The target is a transglycosylase SLT domain-containing protein from Halomonas, and the sequence shown may be only one domain of it.

Target sequence: MRQWAARMHAPLSRFISDAGQRDALLTRLYQEARLAGLPPSLILALIEVESAFRPDAVSSAGATGLMQIMPFWVAELGLPIDDLTDPHRNLRYGCTILAHYLAVESGDFTRALARYNGSLGNTWYPERVLRVWQSAWR

Starting binder, 63 residues: DAFERLRDFFSNGAPILRREFGDEFIRVYEKLESVSSSDPEERAIVYKEMKDIARRFLLSDPQ

Predicted complex (target, then binder):
């Protein structure tokens, strides 16, 4: 974990200038990705594509935060609405969703990412995420 | 429908929820698979149990 985090600080500095904030994010992201059985660097690539690491990002459809989580669960579970802008809560839900889709697709990252984005039959999103993963977040 | 959305979350997280909650998750998941759409009392019980597990999972911290 520490060696991986040390390598990721440089590319992450393009989005987050404060070293303390980068370290906190990398530490929690590594833990959440490993809990979900996902490659931590893939999650970094997905976050770059989804929100550019902006924890307050909201799409026109209401997708919120780092991994762009739809907000209907916050109301249903009686959680504070701001939980989706909390990076740690957002990571928990997003990693759980992606892990499920990966299992459904028998380890096929392209198909799992398509399900995650809701763009079945269109490969631009999976291709973008996978390209970012290989180029920026090795 | 809130029941169906929570079922989707529960199913989407099944590998992780099984690992984190063990037999508690399995009992609720088995009830979910057997619940009749025409039995509102059974659906309400399963819904409450799914909601409890989902809430505790989302609010927990990793070690």

Every structure and every binding outcome I describe was computed by a model; none was measured in the lab.

## Lysine 51 and phenylalanine 57

The first mutant carried two swaps in the binder's third helix: lysine 51 to isoleucine and phenylalanine 57 to aspartate. Predicted affinity decreased relative to the running best, which at this point was the starting design, so neither swap was kept. The model could not place either version on the target with any confidence, so there were no contacts to compare. One swap removed a positive charge and the other put a negative charge where an aromatic ring had been, but which of them mattered, if either, stayed open.

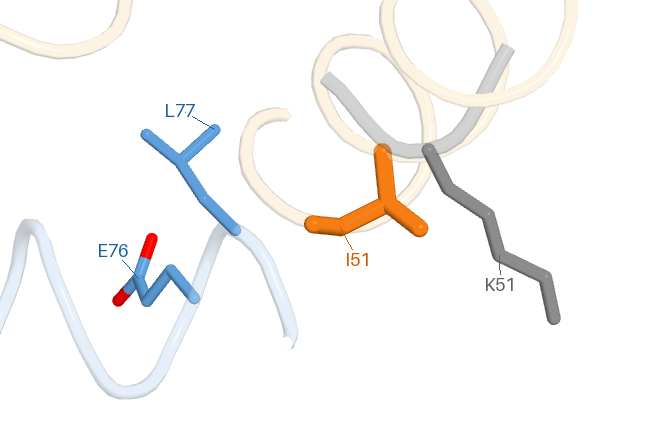
Lysine 51 to isoleucine on the binder, near the target's Glu76 and Leu77, with the old side chain in gray, the new one in orange, the target's residues in blue, and the old binder laid onto the new pose. In every panel, a dashed line is a polar contact in that particular model; the text counts only contacts that most of the models share.

## Arginine 5 and leucine 58

The next mutant swapped arginine 5 to isoleucine in helix 1 and leucine 58 to arginine in helix 3. Its predicted classification was affinity-reducing, and the starting design remained the running best. Again, neither version had a dependable placement. A greasy residue had become charged and a charged one greasy, but without trustworthy contacts on either side, I can't tie the result to a particular neighbor.

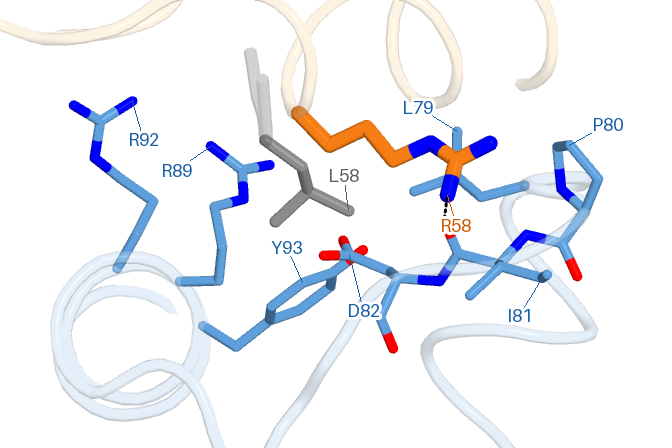
Leucine 58 to arginine on the binder, with the target's Leu79, Pro80, Arg89, Arg92 and Tyr93 among the residues drawn.

## Leucine 59 and aspartate 61

Here the swaps sat at the binder's C-terminal end: leucine 59 to phenylalanine, late in helix 3, and aspartate 61 to isoleucine, in the loop that follows. The consequence was weakened predicted binding, and both swaps were dropped. The model still gave no reliable docking for either version. The second swap did erase a negative charge, and that may have counted against the mutant, but the contacts could not confirm it.

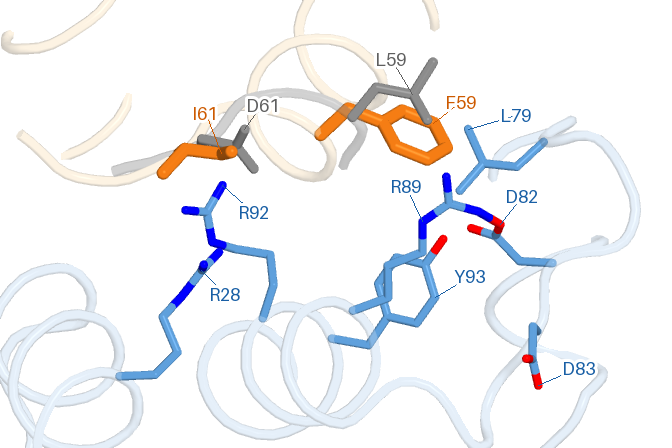
Leucine 59 to phenylalanine and aspartate 61 to isoleucine on the binder, with the target's Arg28, Leu79, Arg89, Arg92 and Tyr93 among the residues drawn.

## Glutamate 4, phenylalanine 9 and lysine 51

This mutant had three swaps: glutamate 4 to valine and phenylalanine 9 to leucine in helix 1, and lysine 51 to arginine in helix 3. For this binder, the combination was predicted to hinder binding, and the starting design stayed in front. With no trusted pose before or after, the contacts explained nothing. The lysine swap kept its positive charge, while the phenylalanine swap gave up a ring for a smaller aliphatic side chain.

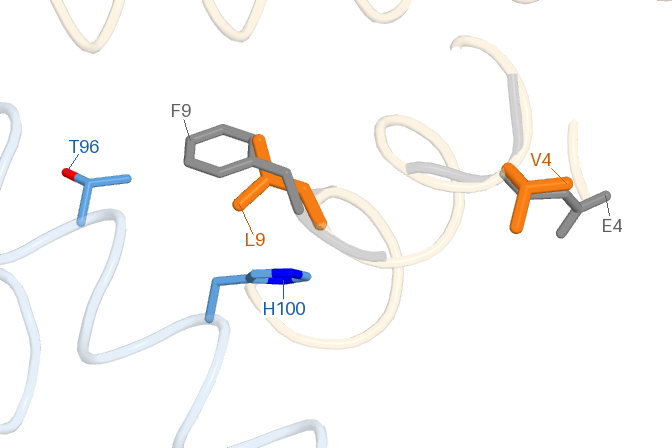
Phenylalanine 9 to leucine and glutamate 4 to valine on the binder, near the target's Thr96 and His100, with the old binder laid onto the new pose.

## Glycine 13, serine 36 and isoleucine 53

Next came glycine 13 to isoleucine in helix 1, serine 36 to aspartate in a loop, and isoleucine 53 to valine in helix 3. With these in place, the target was predicted to be engaged far better than by the running best, and all three swaps were carried forward. The model now offered a placement clear enough to read. Ile13 lay against the target's Thr96 and His100, where glycine had no side chain to offer. Asp36 and Val53 made no lasting contact with the target. It's tempting to credit the isoleucine, since it supplied new nonpolar surface, but the three swaps were never separated.

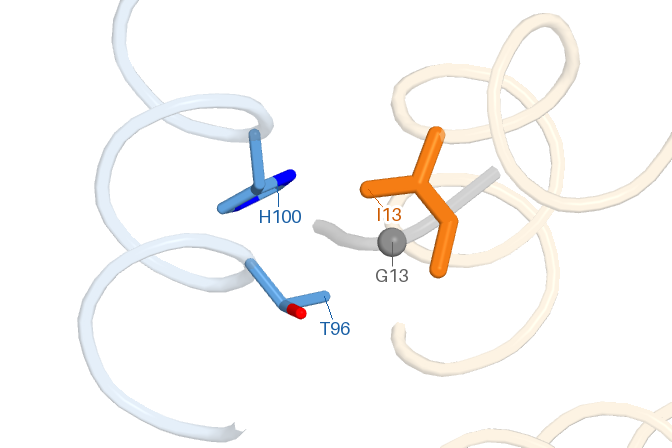
Glycine 13 to isoleucine on the binder, beside the target's Thr96 and His100.

## Phenylalanine 9, glutamate 20 and arginine 55

Working from that new running best, this mutant swapped phenylalanine 9 to glutamine and glutamate 20 to aspartate in helix 1, and arginine 55 to glutamine in helix 3. Predicted affinity decreased greatly relative to the running best, so the swaps were discarded. Before them, Phe9 sat among the target's Trp73, Leu79, Thr96 and His100, Glu20 rested on Leu35, and Arg55 lay on Pro80. Afterward the model lost its reliable placement altogether. Glutamine is a poor replacement for an aromatic ring in a largely nonpolar setting, which may be part of the story.

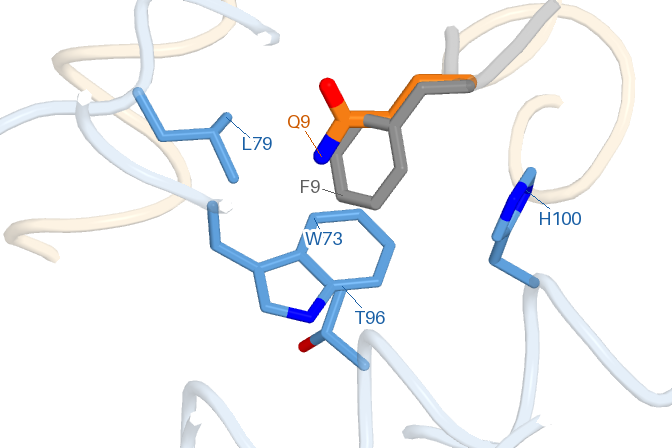
Phenylalanine 9 to glutamine on the binder, near the target's Trp73, Leu79, Thr96 and His100, with the variant laid onto the earlier design's pose.

## Leucine 58, serine 60 and aspartate 61

These swaps returned to the C-terminal end: leucine 58 to asparagine in helix 3, then serine 60 to aspartate and aspartate 61 to tryptophan in the loop. The predicted classification was strongly affinity-reducing, and the running best stood. In it, Leu58 nestled against Leu79, Pro80, Arg92, Tyr93 and Thr96. Ser60 hydrogen-bonded to Arg89 and Arg92, and Asp61 formed salt bridges with Arg28 and Arg89. No trustworthy pose survived the swaps. Losing a greasy side chain and a well-paired negative charge together plausibly hurt.

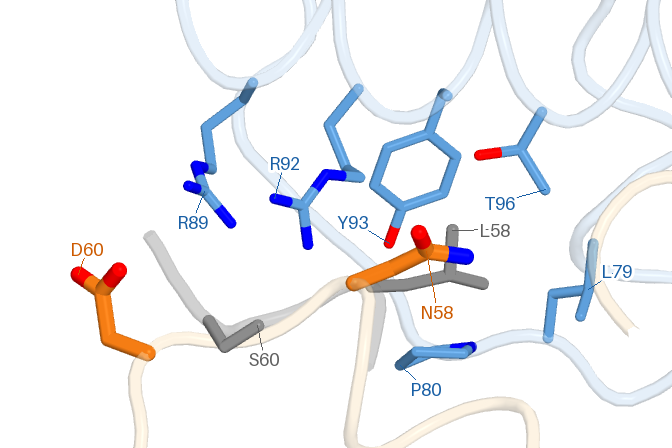
Leucine 58 to asparagine and serine 60 to aspartate on the binder, near the target's Leu79, Pro80, Arg89, Arg92, Tyr93 and Thr96, with the variant laid onto the earlier design's pose.

## Arginine 5, phenylalanine 57 and serine 60

This mutant combined arginine 5 to lysine in helix 1, phenylalanine 57 to leucine in helix 3, and serine 60 to phenylalanine in the loop. The consequence was much weaker predicted binding, and nothing was kept. Arg5 had hydrogen-bonded to the backbone of the target's Glu76 and leaned on Leu77; Lys5 only grazed Glu76. Phe57 had covered Leu35, Arg92 and Thr96, but Leu57 reached only Arg92, though its backbone hydrogen bond there remained. At position 60, the hydrogen bonds to Arg89 and Arg92 gave way to slight touches. Asp61 also lost its salt bridge with Arg89. A few contacts appeared elsewhere, including a Glu20 salt bridge with Arg92, but they evidently did not compensate.

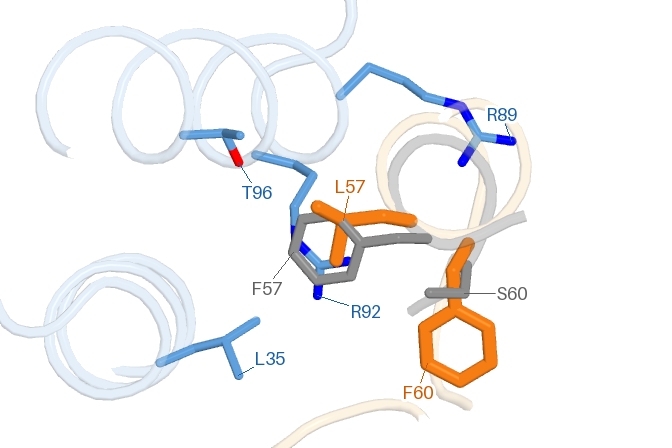
Phenylalanine 57 to leucine and serine 60 to phenylalanine on the binder, near the target's Leu35, Arg89, Arg92 and Thr96.

## Isoleucine 16, phenylalanine 57 and aspartate 61

The same phenylalanine 57 to leucine swap came back, now with isoleucine 16 to tyrosine in helix 1 and aspartate 61 to serine in the loop. For this binder, the set was predicted to hinder binding badly, and the running best was unchanged. Tyr16 kept Ile16's contacts with Leu35 and Ala36 and added Thr96. Leu57 held only its backbone hydrogen bond to Arg92, and Ser61 had no firm contact where Asp61 had paired with Arg28 and Arg89. Serine carries no charge to answer those arginines, a likely contributor to the loss.

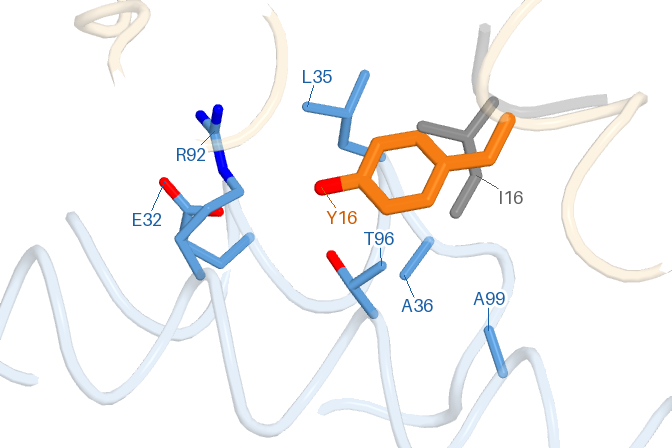
Isoleucine 16 to tyrosine on the binder, with the target's Leu35, Ala36, Arg92 and Thr96 among the residues drawn.

## Asparagine 12, isoleucine 16 and serine 60

Now asparagine 12 to threonine and isoleucine 16 to asparagine in helix 1 joined serine 60 to arginine in the loop. With these in place, the target was predicted to be engaged far worse than by the running best, so they were set aside. Asn12 had hydrogen-bonded to His100 and lain against it and Ala103, while Ile16 had covered Leu35 and Ala36. No reliable pose remained to show what replaced them. One plausible strain is charge: Arg60 would arrive where Ser60 had been bonded to two target arginines.

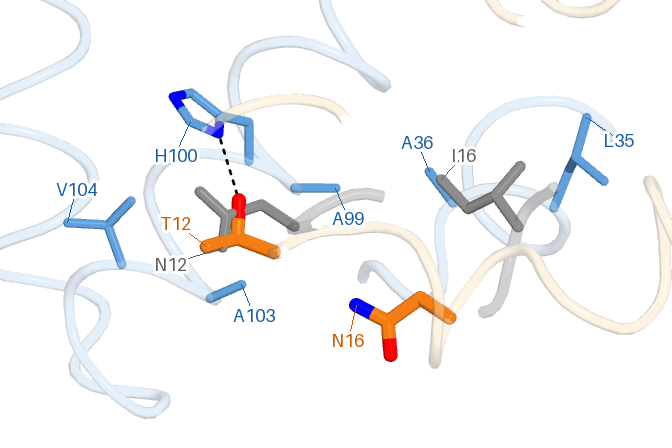
Asparagine 12 to threonine and isoleucine 16 to asparagine on the binder, with the target's Leu35, Ala36, His100 and Ala103 among the residues drawn.

## Leucine 6 and phenylalanine 57

This mutant swapped leucine 6 to aspartate in helix 1 and phenylalanine 57 to methionine in helix 3. Predicted affinity decreased greatly relative to the running best, and neither swap went forward. Leu6 had only brushed the target's Leu77, but Asp6 came close to Glu76, and two negative charges side by side should repel. Met57 kept the backbone hydrogen bond to Arg92 and contact with that residue, yet lost Leu35 and Thr96. Phe9, Ile16 and Arg19 each picked up a contact, while backbone hydrogen bonds from Leu59 and Ser60 to Arg89 disappeared.

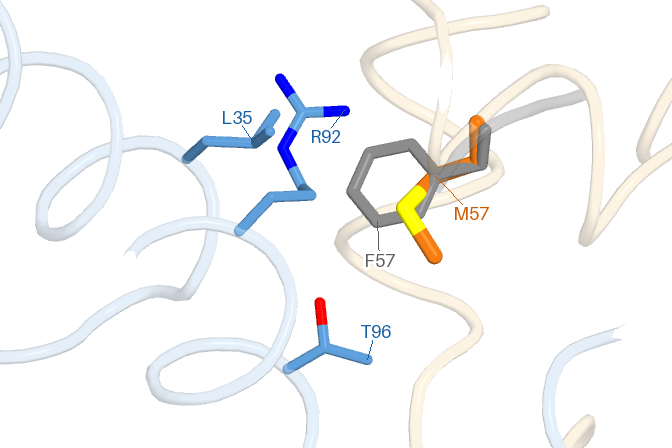
Phenylalanine 57 to methionine on the binder, near the target's Leu35, Arg92 and Thr96.

## Phenylalanine 9 and arginine 19

Phenylalanine 9 to glutamine was tried again, this time with arginine 19 to valine, also in helix 1. The predicted classification was strongly affinity-reducing, and the running best held. Phe9's nonpolar and aromatic surroundings were as before. Arg19's side chain had hydrogen-bonded to the backbone of Leu35, something valine's side chain cannot do. The model gave no dependable pose for the mutant, so the two losses could not be weighed separately.

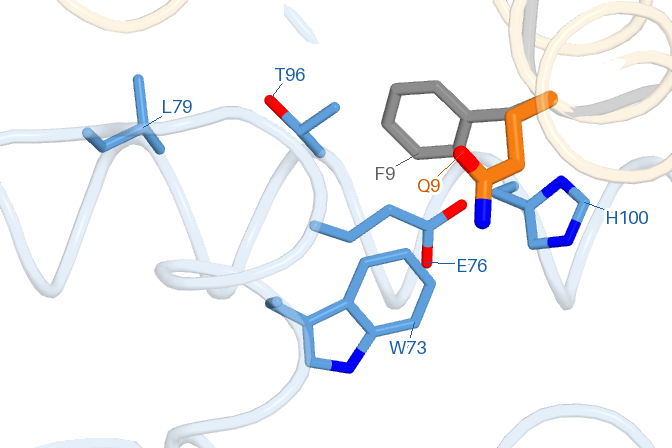
Phenylalanine 9 to glutamine on the binder, with the target's Trp73, Glu76, Leu79, Thr96 and His100.

## Aspartate 8 and phenylalanine 9

Two neighbors in helix 1 changed here: aspartate 8 to glutamate and phenylalanine 9 to alanine. The consequence was much weaker predicted binding, and both were dropped. Asp8 had only skimmed His100, and Glu8 did little more, touching His100 and Val104 lightly. Phe9's broad contact with Trp73, Leu79, Thr96 and His100 shrank to a faint touch on His100. Alanine is simply too small to fill a phenylalanine's space, the likeliest reason for the drop.

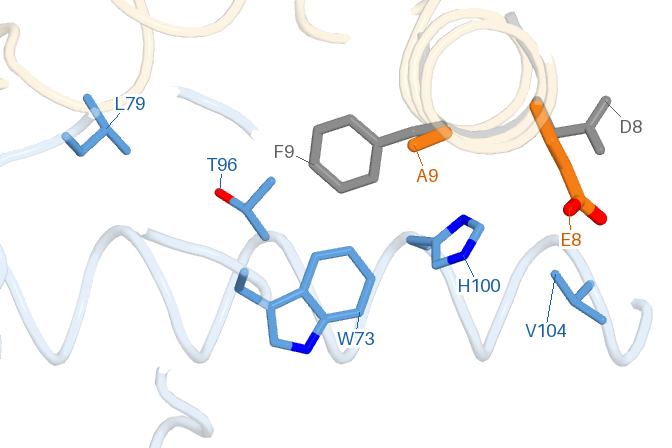
Phenylalanine 9 to alanine and aspartate 8 to glutamate on the binder, near the target's Trp73, Leu79, Thr96, His100 and Val104.

## Phenylalanine 9, asparagine 12 and serine 37

Here phenylalanine 9 to methionine and asparagine 12 to glycine in helix 1 came with serine 37 to glutamate in a loop. For this binder, the trio was predicted to hinder binding, though less severely than the mutant before it, and the running best stayed put. Met9 still met Trp73 and His100 and gained Leu77, but lost Leu79 and Thr96. Gly12, with no side chain, gave up the hydrogen bond to His100 and only grazed Ala103. Position 37 had no firm contact before or after. Arg55 gained a hydrogen bond to the backbone of Gly78. Methionine's size and nonpolar character may have softened the damage.

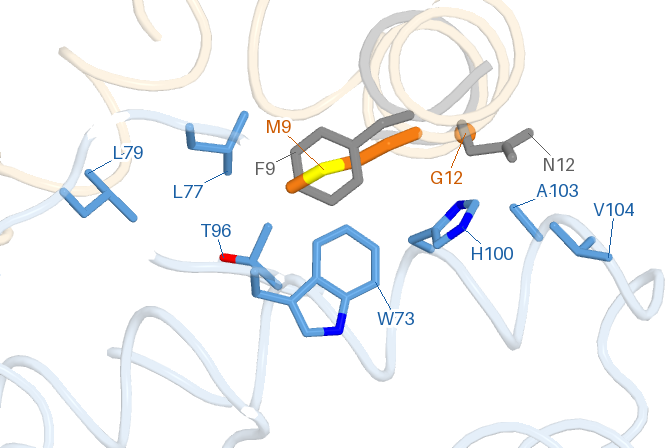
Phenylalanine 9 to methionine and asparagine 12 to glycine on the binder, with the target's Trp73, Leu77, Leu79, Thr96, His100 and Ala103 among the residues drawn.

## Phenylalanine 9, asparagine 12 and isoleucine 13

All three swaps in this mutant fell in helix 1: phenylalanine 9 to tyrosine, asparagine 12 to threonine, and isoleucine 13 to valine. With them in place, the target was predicted to be engaged far worse than by the running best, and none was retained. Together these positions had covered Trp73, Leu79, Thr96, His100 and Ala103, and no trusted pose was left afterward. Tyrosine keeps the ring but adds a polar hydroxyl, perhaps unwelcome there. The company it kept prevents a firmer reading.

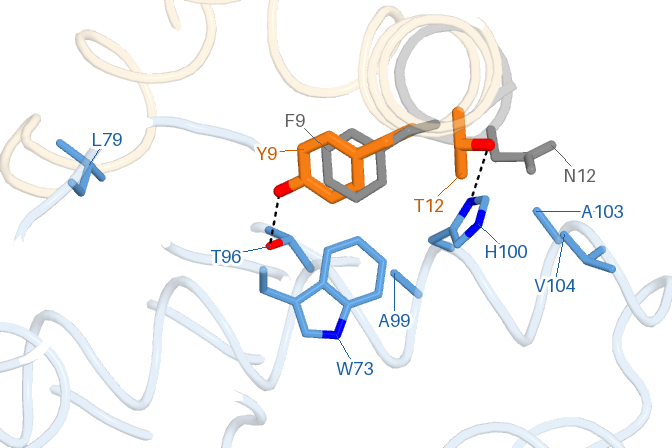
Phenylalanine 9 to tyrosine and asparagine 12 to threonine on the binder, with the target's Trp73, Leu79, Thr96, His100 and Ala103 among the residues drawn.

## Leucine 59 and serine 60

This mutant swapped leucine 59 to glutamine at the end of helix 3 and serine 60 to tyrosine in the loop. Predicted affinity decreased relative to the running best, so the swaps were not adopted. On paper, Gln59 looked busy: it touched Leu79 and Asp82, hydrogen-bonded to Tyr93 and the backbone of Pro80, and kept its own backbone hydrogen bond to Arg89. Tyr60 hydrogen-bonded to Glu32 and lay against Arg92. But Asp61 lost its salt bridges with both Arg28 and Arg89, which may have outweighed the gains.

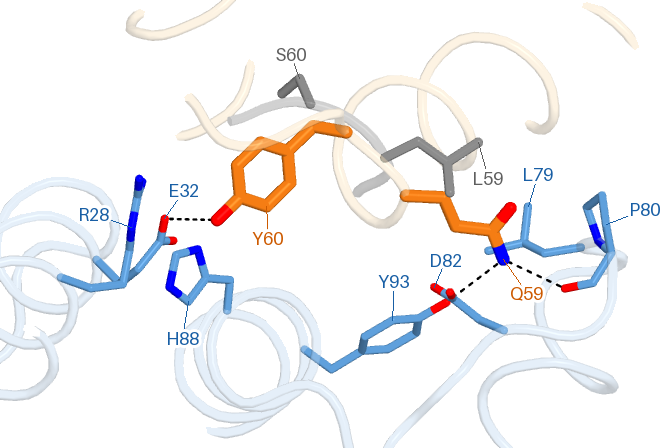
Leucine 59 to glutamine and serine 60 to tyrosine on the binder, with the target's Arg28, Glu32, Leu79, Pro80, Asp82 and Tyr93 among the residues drawn.

## Leucine 6 and serine 11

The last mutant paired leucine 6 to valine with serine 11 to valine, both in helix 1. Its predicted classification was affinity-enhancing, a plain improvement, and both swaps joined the running best. Val6 settled against Glu76, where Leu6 had only brushed Leu77. Val11, like Ser11, had no firm contact with the target. Nearby, Phe9 gained Leu77 but lost Thr96, and Ile16 lost Leu35. That mixed exchange doesn't fully explain the gain, and the two swaps were not tested apart.

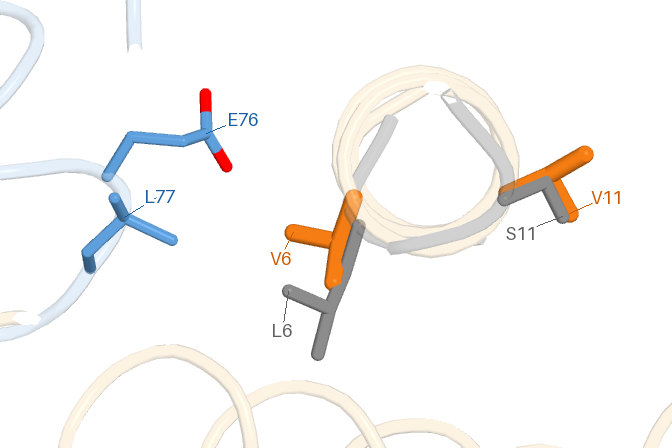
Leucine 6 to valine and serine 11 to valine on the binder, near the target's Glu76 and Leu77.

## What this target wants from a binder

That last mutant was the overall best, predicted to bind far better than the starting design. It carries five swaps: valine at 6, 11 and 53, isoleucine at 13, and aspartate at 36.

Final binder: DAFERVRDFFVNIAPILRREFGDEFIRVYEKLESVDSSDPEERAIVYKEMKDVARRFLLSDPQ

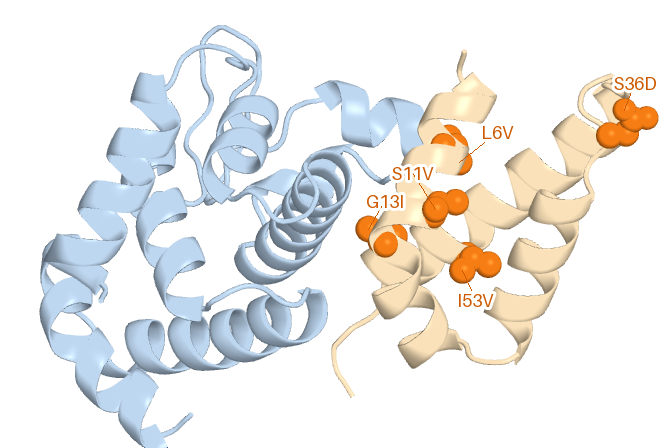
The whole final complex, with the target in pale blue, the binder in pale orange, and the side chains that differ from the start as orange spheres.

The predictions favor a greasy face on helix 1. Position 9 wants phenylalanine, against Trp73, Leu77, Ile97 and His100: leucine, glutamine, alanine, methionine and tyrosine all came in mutants that fell short. Isoleucine suits 13 and 16, and asparagine suits 12, beside His100. Position 6 tolerates a small nonpolar residue but probably not a negative charge near Glu76. Arginine looks useful at 5, by Glu76, and at 19, by Leu35.

On helix 3, keep phenylalanine at 57, where leucine, methionine and aspartate never helped, and leucine at 58 and 59. In the loop, keep serine at 60 and aspartate at 61, whose negative charge answers Arg28 in the final model.

Avoid trimming or polarizing the greasy positions, and avoid losing the charge at 61. Extra contacts alone are no guarantee, as glutamine 59 showed. Since most swaps traveled in groups, treat these as leanings for each position, not proofs.